# A nanobody interface with a GvpL/GvpF gas vesicle protein

The surface covered by the nanobody brought together strands, loops and helices of its target, a GvpL/GvpF family gas vesicle protein from Streptomyces, possibly represented here by just one domain. Nonpolar and aromatic side chains lay alongside charged ones. All structures were computer models, and every effect on binding was predicted from them rather than measured.

Target sequence: MTVYVYAITGAGHPCRLDGLSGVGADPSGVRTVTADALRAVVSDVREEPRPKRRDLTAHQEVQDRLMADGTALPLRFGYTAPDDDAVRAVLEDRGQEYLAILERLDGSAEFHLRVAQAERRPA

Starting nanobody, 117 residues: QVQLAESGGGLVQPGGSLRLSCSASGGTSRIFNEGWYRQAPGKQRELVASIFSFLAGLTNYADSVKGRFTISRDNVEKRVYLEMNNLKPEDTAVYYCNAATFSKQYWGQGTQVTVSS

Co-folded model of the target and the binder:
Amino acid sequence: MTVYVYAITGAGHPCRLDGLSGVGADPSGVRTVTADALRAVVSDVREEPRPKRRDLTAHQEVQDRLMADGTALPLRFGYTAPDDDAVRAVLEDRGQEYLAILERLDGSAEFHLRVAQAERRPA
Amino acid sequence: QVQLAESGGGLVQPGGSLRLSCSASGGTSRIFNEGWYRQAPGKQRELVASIFSFLAGLTNYADSVKGRFTISRDNVEKRVYLEMNNLKPEDTAVYYCNAATFSKQYWGQGTQVTVSS
């Protein structure tokens, strides 16, 4: 099992993930991994997803939900980690950096517009 | 694995400018976050600037360099740059390129920047 990463949020983000299937041929749903004041929004996958139409749509649906409910740092399609501990380690090592970015962008209409435009404009 | 190589360091007078470059080779497709750190003698390594490799090229800067330094990425050449303007003696340090995946971080060998009369 590999961990697929959609985005990073602050611990105060509601992270309402109900009904989201996530990427993968046999999707396992969408969950969070928490480290200090940060969360990663993730799914378990059997192998690295390729950028197929279904998985790209699932990825975008997760990010659209997160951006509608608050500020998140969205990742491009395809970032994986070997396990939750690897994800936690990154959040711990770089936590102050990501917190500072999230706080700066909180409430920024320009940032939310840039993310929405990029997610809707593949090649 | 990913290999990082810095260039562009050197000796410069206060108020001067330098441009650091970092090239990445190897399995770079997993890098989501790149940046520059620096370490002065007797001090801990500190973040100078970072850039997320996702859609908007989102950047972050240490307060001490805001308005003077600019990080950018050339996705075609797989290079990250640090433009350093209005350099001050307190910017003297070894500058390290950094790249992060969700498995590990990668570091360059470092390039010396010295700001001195």
């Amino acid at each position: 099992m590999t961990v697929y990463v959609y985005a990073i949020t602050g611990a105060g983000h509601p992270c309402r993930l109900d009904g989201l299937s996530g990427v993968g041929a046999d999707p396992s749903g969408v969950r969070t991994v928490t480290a200090d004041a940060l969360r990663a929004v993730v799914s378990d996958v059997r192998e690295e997803p390729r950028p197929k139409r279904r998985d790209l749509t699932a990825h975008q649906e997760v990010q659209d939900r997160l951006m509608a409910d608050g500020t998140a740092l969205p990742l491009r399609f395809g970032y994986t980690a070997p396990d939750d501990d690897a994800v936690r380690a990154v959040l711990e090592d770089r936590g102050q950096e990501y917190l500072a970015i999230l706080e700066r962008l909180d409430g920024s209409a320009e940032f939310h517009l840039r993310v929405a435009q990029a997610e809707r404009r593949p090649a | 694995q990913v290999q990082l190589a810095e260039s562009g360091g050197g000796l410069v007078q206060p108020g001067g400018s330098l441009r650091l470059s970092c090239s990445a080779s190897g399995g770079t497709s997993r890098i989501f976050n790149e940046g520059w750190y620096r370490q002065a003698p007797g001090k801990q390594r500190e973040l100078v600037a970072s850039i997320f490799s996702f859609l908007a090229g989102l950047t972050n800067y240490a307060d001490s360099v805001k308005g003077r330094f600019t990080i950018s990425r050339d996705n075609v050449e797989k290079r990250v740059y640090l433009e350093m303007n209005n350099l001050k003696p307190e910017d003297t340090a070894v500058y390290y390129c950094n790249a992060a995946t969700f498995s590990k971080q990668y570091w360059g060998q470092g390039t010396q920047v010295t700001v001195s009369s």

Residues are numbered sequentially along each chain, not by an antibody scheme. Each trial made one or more replacements in the working design, the best nanobody up to that point, and was compared with it.

## The nonpolar patch and the central polar contacts

In trial 1, F102L had a negative predicted effect. Phe102, in the nanobody's CDR3, had rested against the target's Val5, Leu75, Tyr79, Ala81, Val87 and Val90, a largely nonpolar patch. The leucine variant could not be placed with confidence. Leucine is hydrophobic too, but it probably lacked the size and flat face to span this patch.

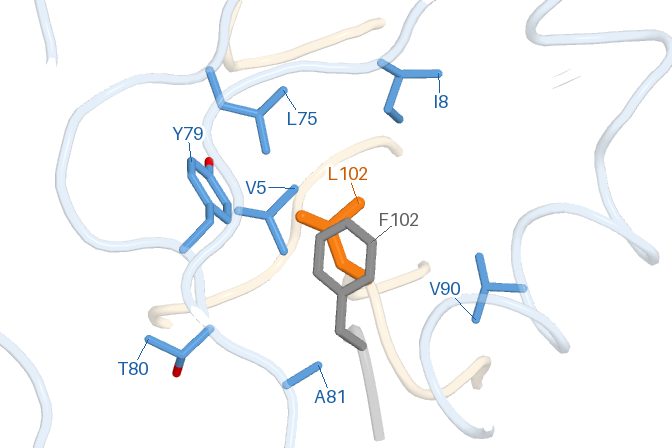
F102L near target Val5, Leu75, Tyr79 and Val90, with the old side chain gray, the new one orange and target residues blue. Throughout, dashed lines are the polar contacts of just the one model drawn; the text counts only contacts that most of the models share.

Trial 2, S50K, was predicted to be strongly deleterious. Ser50 in CDR2 had formed a hydrogen bond to the target's Glu97. Lysine can pair with glutamate, yet no reliable binding geometry emerged. A plausible reading is that the site had room for a short hydroxyl group but not a long, charged chain.

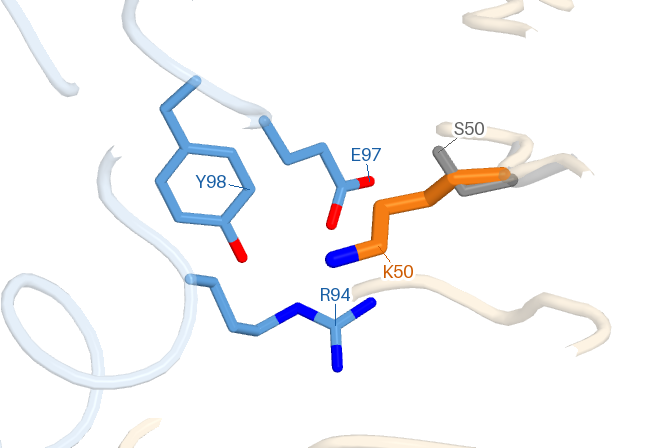
S50K near target Arg94, Glu97 and Tyr98, with the variant laid onto the earlier design's pose.

The predicted effect of N33R/F54G/L55F in trial 3 was strongly negative. Asn33 in CDR1 had hydrogen-bonded to the target's Arg94 and Tyr98. In CDR2, Phe54 had lain against target Pro74, Leu75 and Arg76, while Leu55 only grazed target Ala118. The variant's placement was uncertain. Charge repulsion from Arg94 or the loss of the ring at position 54 could have contributed, but their effects could not be separated.

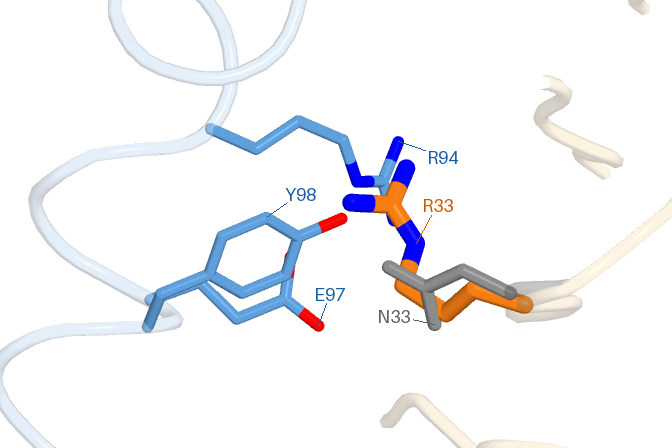
N33R near target Arg94, Glu97 and Tyr98, with the variant superimposed on the earlier design's pose.

## CDR2 and its neighbours

Trial 4 combined F54Y/L58S/S103Y and was predicted to be very harmful. It added a hydroxyl to the nanobody's Phe54, removed the leucine that had covered target Ile101 and Leu105, and enlarged a CDR3 serine that had only brushed target Pro82. No dependable complex was obtained. Making two hydrophobic contacts more polar may have been costly, although no single replacement could be blamed.

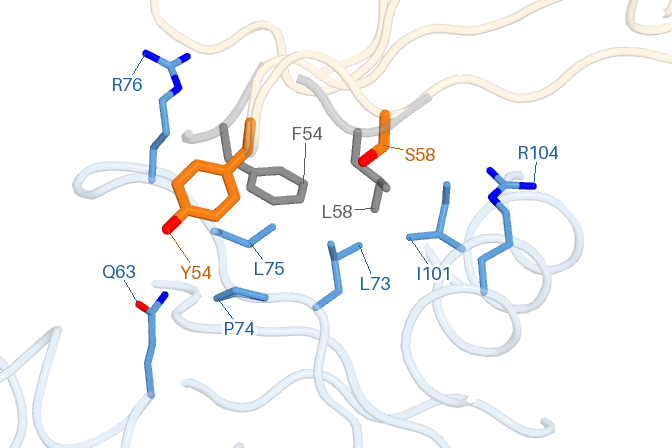
F54Y and L58S among target Leu73, Pro74, Leu75, Arg76, Ile101 and Arg104.

F32W/F52Y/L58P, in trial 5, also had a large negative predicted effect. The nanobody's Phe32 had met target Leu75 and Tyr79, and its Phe52 had met target Leu73, Tyr98 and Ile101. The variant's orientation remained unresolved. Bulkier rings might have crowded these sites, or proline at position 58 might have distorted CDR2.

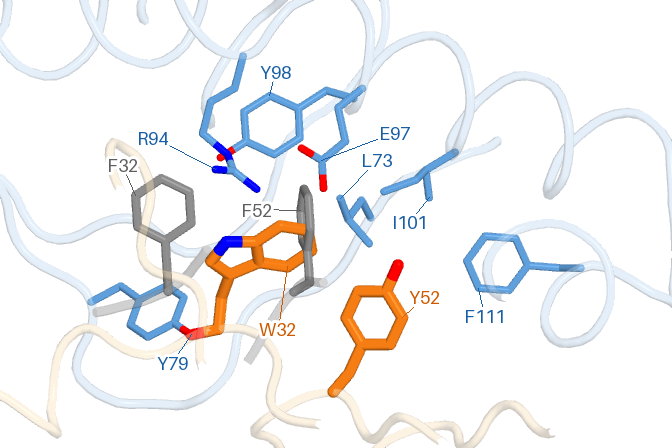
F32W and F52Y near target Leu73, Tyr79, Tyr98 and Ile101.

## The tip of CDR2

In trial 6, A56P was predicted to be beneficial. Ala56 had made a backbone hydrogen bond to the target's Arg114, whereas proline nestled against Phe111, Arg114 and Val115 on a target helix. Nearby contacts shifted: the nanobody's Phe54 took over target Leu73 from Phe52, and its Leu58 exchanged target Ile101 for Phe111. The proline ring probably supplied useful nonpolar surface and may also have steadied the loop. This variant became the working design.

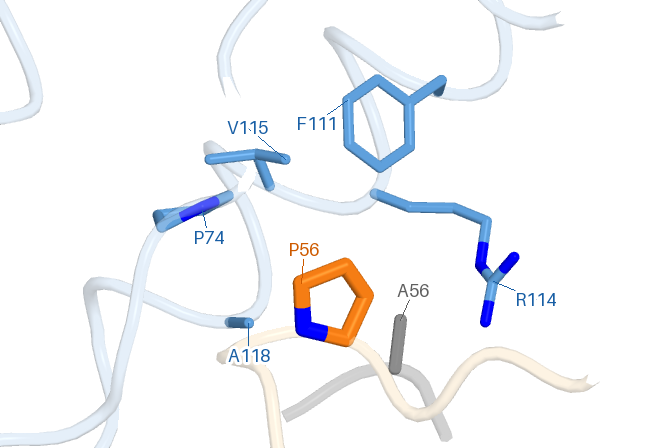
A56P beside target Phe111, Arg114 and Val115.

Trial 7, S50K/F52Y/P56E, was predicted to be highly deleterious. The replacements disturbed the nanobody residues that had contacted target Glu97, Tyr98 and the Phe111 helix, and left no trustworthy arrangement of the pair. S50K had been damaging by itself, so the result said little about the other two.

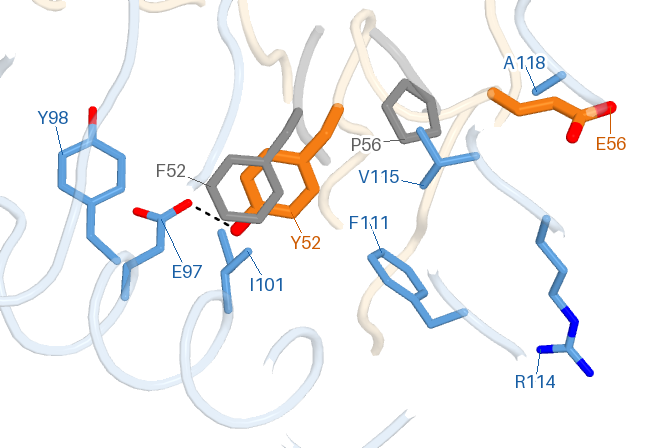
F52Y and P56E near target Tyr98, Ile101, Phe111, Arg114 and Val115.

For L55F alone, in trial 8, the predicted effect was negative. In the working design, Leu55 made a backbone-to-backbone hydrogen bond with target Pro74 and leaned on target Arg76 and Ala118. Phenylalanine touched Pro74 and Ala118 but lacked the hydrogen bond and the Arg76 contact. In this setting, the larger ring may have nudged the backbone out of position.

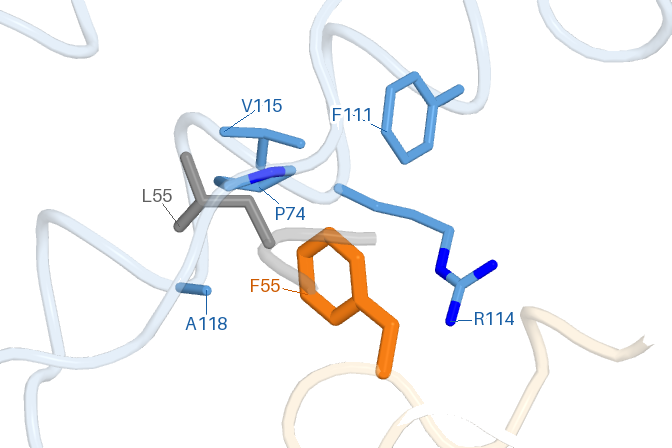
L55F near target Pro74, Val115 and Ala118, with the old binder laid onto the new pose.

P56T was predicted to be harmful in trial 9. Where proline had covered part of the target helix, threonine scarcely reached Arg114. The nanobody's Phe32 also lost target Leu75, and its Phe54 lost target Leu73. New contacts, including a hydrogen bond from nanobody Asn33 to target Glu97, apparently did not compensate for the reduced packing.

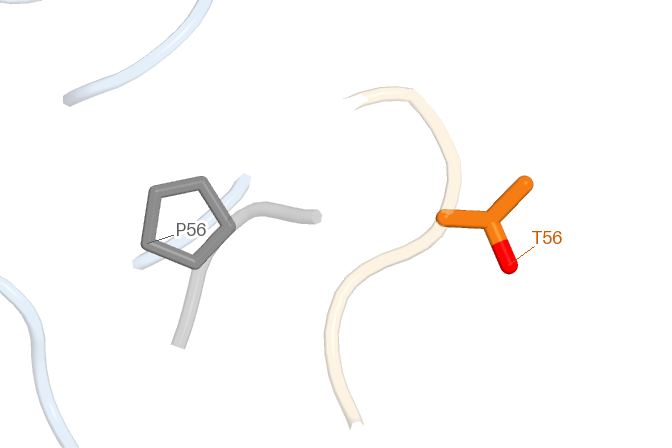
P56T, with the old binder laid onto the new pose and no target residue close enough to be drawn.

Trial 10, P56F, was predicted to be neutral. Phenylalanine met the same target residues as proline, Phe111, Arg114 and Val115, and the nanobody's Ala100 gained contact with target Arg94. Since two such different rings fared alike, nonpolar coverage of the helix probably mattered more than proline's rigidity. The working design retained Pro56.

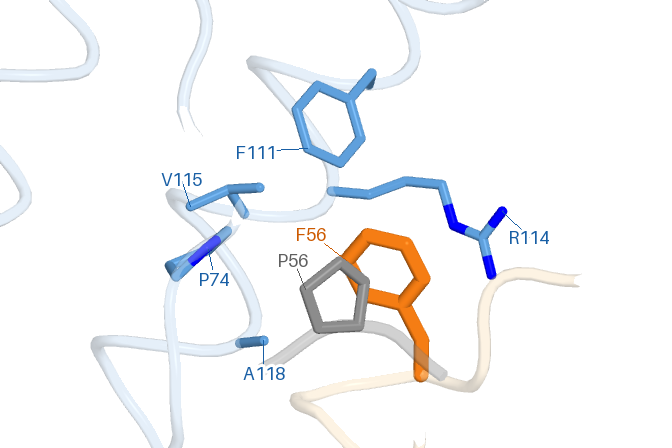
P56F beside target Phe111, Arg114 and Val115.

In trial 11, I31F/S50R/P56S had a strongly negative predicted effect. Ile31 in CDR1 had used its backbone to hydrogen-bond to target Tyr79, an interaction that phenylalanine could in principle preserve. However, the variant could not be positioned reliably. A long basic residue at position 50 and a small polar one at position 56 both resembled earlier unfavorable replacements, though neither was isolated here.

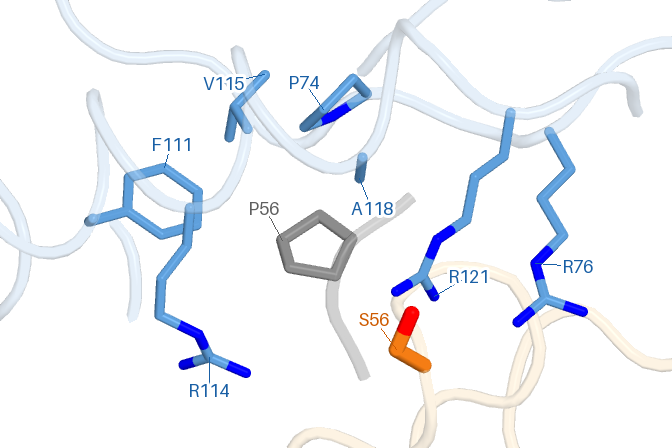
P56S near target Phe111, Arg114 and Val115, with the variant overlaid on the earlier design's pose.

## Lightly contacting positions and their surroundings

Trial 12, T101H, was predicted to be very harmful. Thr101 in CDR3 had made only glancing contact with target Val90, so the contacts did not explain why the histidine variant had no convincing fit. One possibility is that threonine helped shape the loop presenting the neighbouring Phe102.

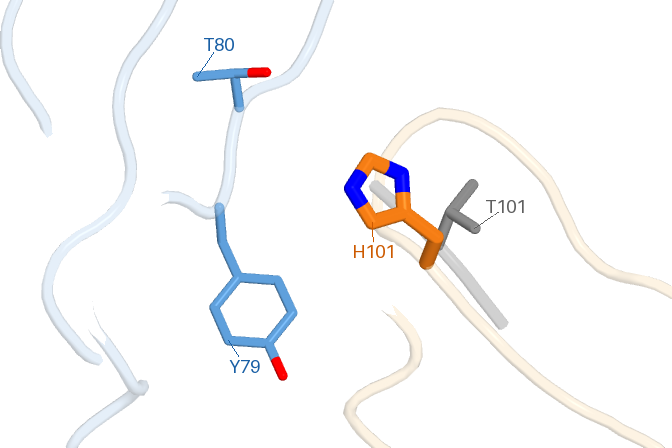
T101H near target Tyr79 and Thr80.

S29T/S50G/G57M was predicted to be strongly deleterious in trial 13. The nanobody's Ser29 had lain at the fringe of target Tyr79, and its Gly57 had made a backbone hydrogen bond to target Arg114. The new complex was poorly defined. Removing the Ser50 hydroxyl that bonded to target Glu97, or restricting the backbone at position 57, could each have been responsible.

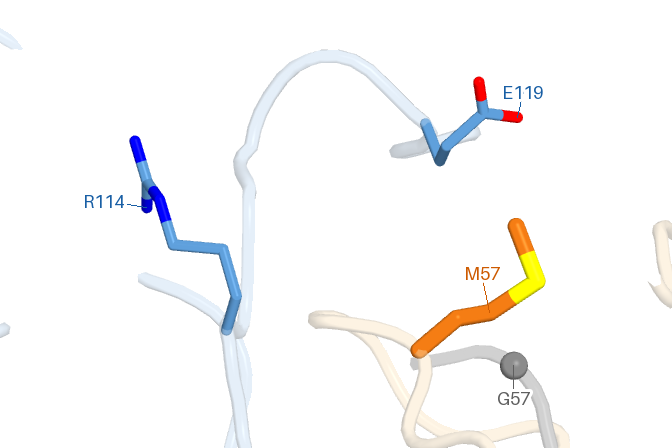
G57M near target Arg114 and Glu119.

The predicted effect of N33S/L55F/A100L in trial 14 was positive. In CDR3, Ala100 had hardly touched target Arg94, while leucine lay against both Val90 and Arg94, plausibly filling spare space. The nanobody's Ser33 gave up asparagine's hydrogen bond to target Tyr98, and its Gln105 lost one to target Asp93. This time Phe55 preserved the backbone bond to target Pro74 and the contacts with Arg76 and Ala118, suggesting that its effect depended on its surroundings. The gain could not be assigned to one replacement, and all three entered the working design.

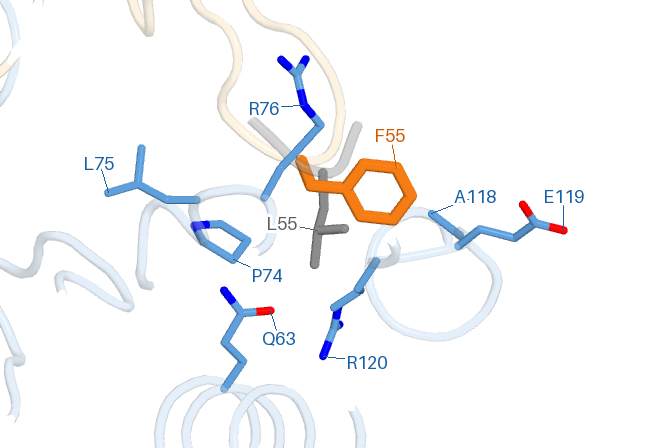
L55F beside target Pro74, Arg76 and Ala118.

## Around the target's Tyr79 and Arg94

In trial 15, F32N was predicted to be highly deleterious. The nanobody's Phe32 had by then been in contact with target Leu75, Tyr79 and Val90, part of the patch also covered by Phe102. With asparagine, no well-supported complex formed in the prediction. A small polar amide was probably a poor substitute for a ring on this hydrophobic surface.

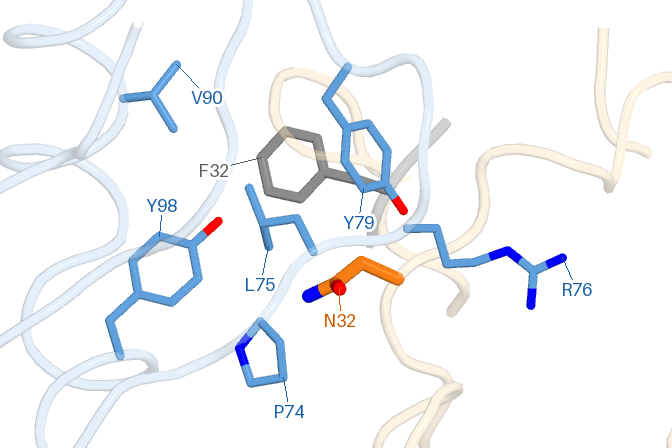
F32N near target Leu75, Tyr79 and Val90.

S29Y, in trial 16, was predicted to be harmless but no improvement. Tyrosine, like serine, only skimmed target Tyr79, suggesting an edge position with room to spare. The nanobody's Phe55 gained target Val115 and its Gln105 regained the bond to target Asp93, without a clear net effect. The working design was unchanged.

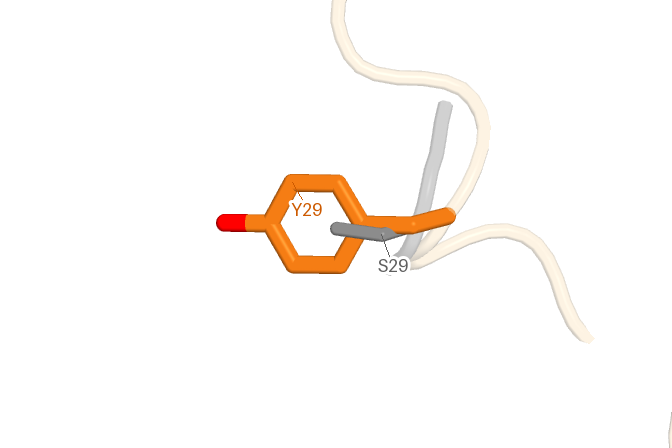
S29Y, with no target residue near enough to be drawn.

Trial 17, S29Y/S53R/Q105E, was predicted to be helpful. In CDR2, Ser53 had been only marginally in contact, whereas Arg53 formed a backbone-to-backbone hydrogen bond with target Arg76 and lay against Tyr79. In CDR3, Glu105 turned a hydrogen bond with target Arg94 into a salt bridge, despite the like charge of nearby target Asp93. The nanobody's Leu58 also regained target Ile101. Because Tyr29 remained peripheral and had been neutral alone, the benefit probably came from Arg53, Glu105 or both. All three replacements were carried forward.

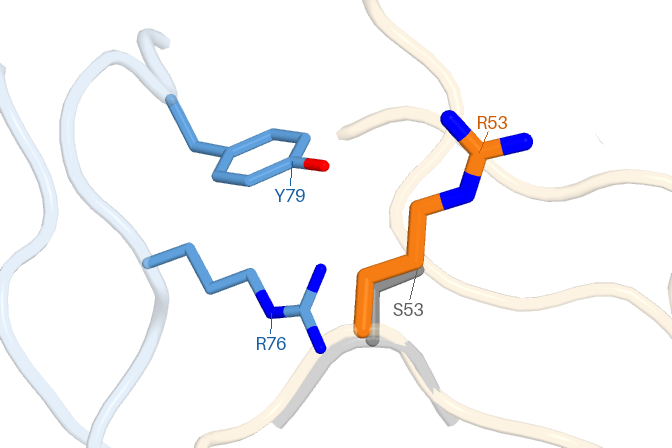
S53R beside target Arg76 and Tyr79.

F54L had a large negative predicted effect in trial 18. The nanobody's Phe54 had touched target Ile8, Leu73, Pro74 and Leu75, and leucine kept all but Ile8. The losses spread along CDR2: Arg53 gave up its contacts with target Arg76 and Tyr79, and Pro56 lost target Phe111. The ring therefore seemed to seat the whole loop as well as reaching Ile8.

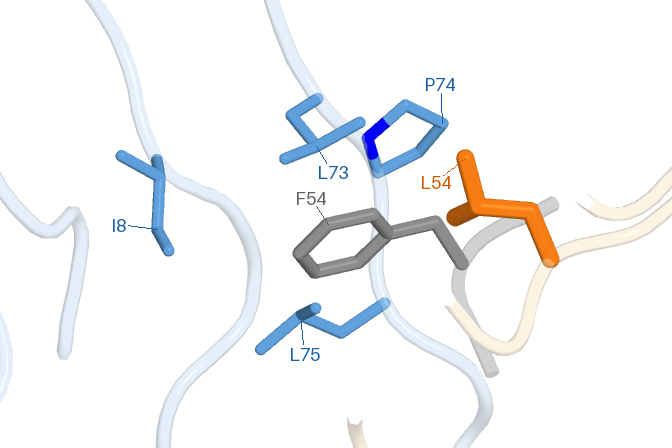
F54L among target Ile8, Leu73, Pro74 and Leu75.

In trial 19, the reversion S33N was predicted to be very harmful. The nanobody's Ser33 had no persistent target contact, and asparagine restored the hydrogen bond to target Tyr98. Its Phe52 and Phe55 gained contacts too, but Arg53 lost target Arg76 and Tyr79, and Phe54 lost target Ile8. In this background, serine probably allowed CDR2 to settle in a way that was worth more than the direct bond.

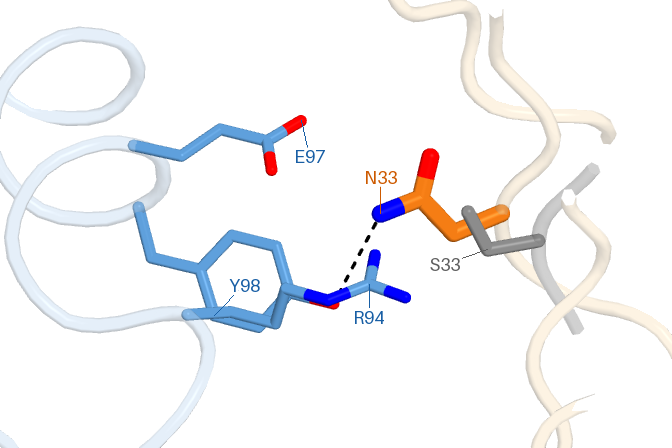
S33N near target Arg94, Glu97 and Tyr98.

## What the target favors in a binder

The best design overall came from trial 17 and carried S29Y/N33S/S53R/L55F/A56P/A100L/Q105E. Its modelled interface was confident, and its predicted improvement over the start was large.

Final nanobody: QVQLAESGGGLVQPGGSLRLSCSASGGTYRIFSEGWYRQAPGKQRELVASIFRFFPGLTNYADSVKGRFTISRDNVEKRVYLEMNNLKPEDTAVYYCNALTFSKEYWGQGTQVTVSS

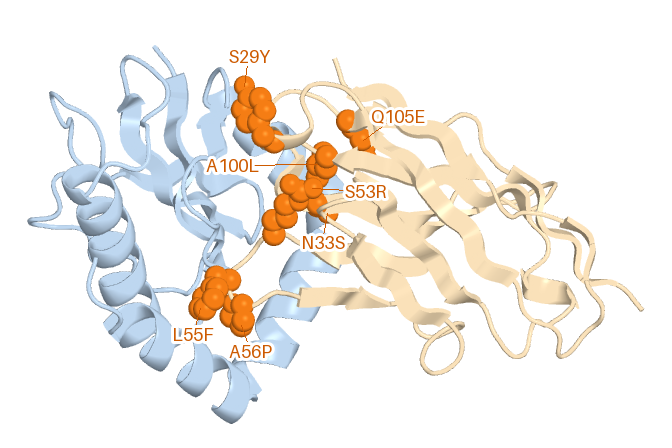
The whole final complex, with the target pale blue, the binder pale orange and side chains that differ from the start shown as orange spheres.

The predictions favored phenylalanine at nanobody positions 32 and 102, over the target's Leu75, Tyr79 and Val90, and at position 54, reaching target Ile8 and the Leu73 to Leu75 loop. Position 56 did best with a nonpolar ring, proline or phenylalanine, against the Phe111 helix. The nanobody's Phe52 and Leu58 covered target Ile101, although neither was tested alone.

Around these contacts, the predictions favored serine at nanobody position 50 for target Glu97, threonine at 101 and, in the best design, serine at 33. The nanobody's Leu100 and Glu105 offered packing and an opposite charge to target Arg94, while its Arg53 and Phe55 made backbone bonds to the target's Pro74 to Arg76 loop. These four were supported only in combinations, and Phe55 alone had been unfavorable. Position 29 accepted serine or tyrosine.

The predictions argued against shrinking the key phenylalanines, placing a long basic side chain at position 50, or using threonine at 56 or histidine at 101. They also discouraged adding a hydrogen bond at the expense of the packing and backbone contacts that held CDR2 against the target.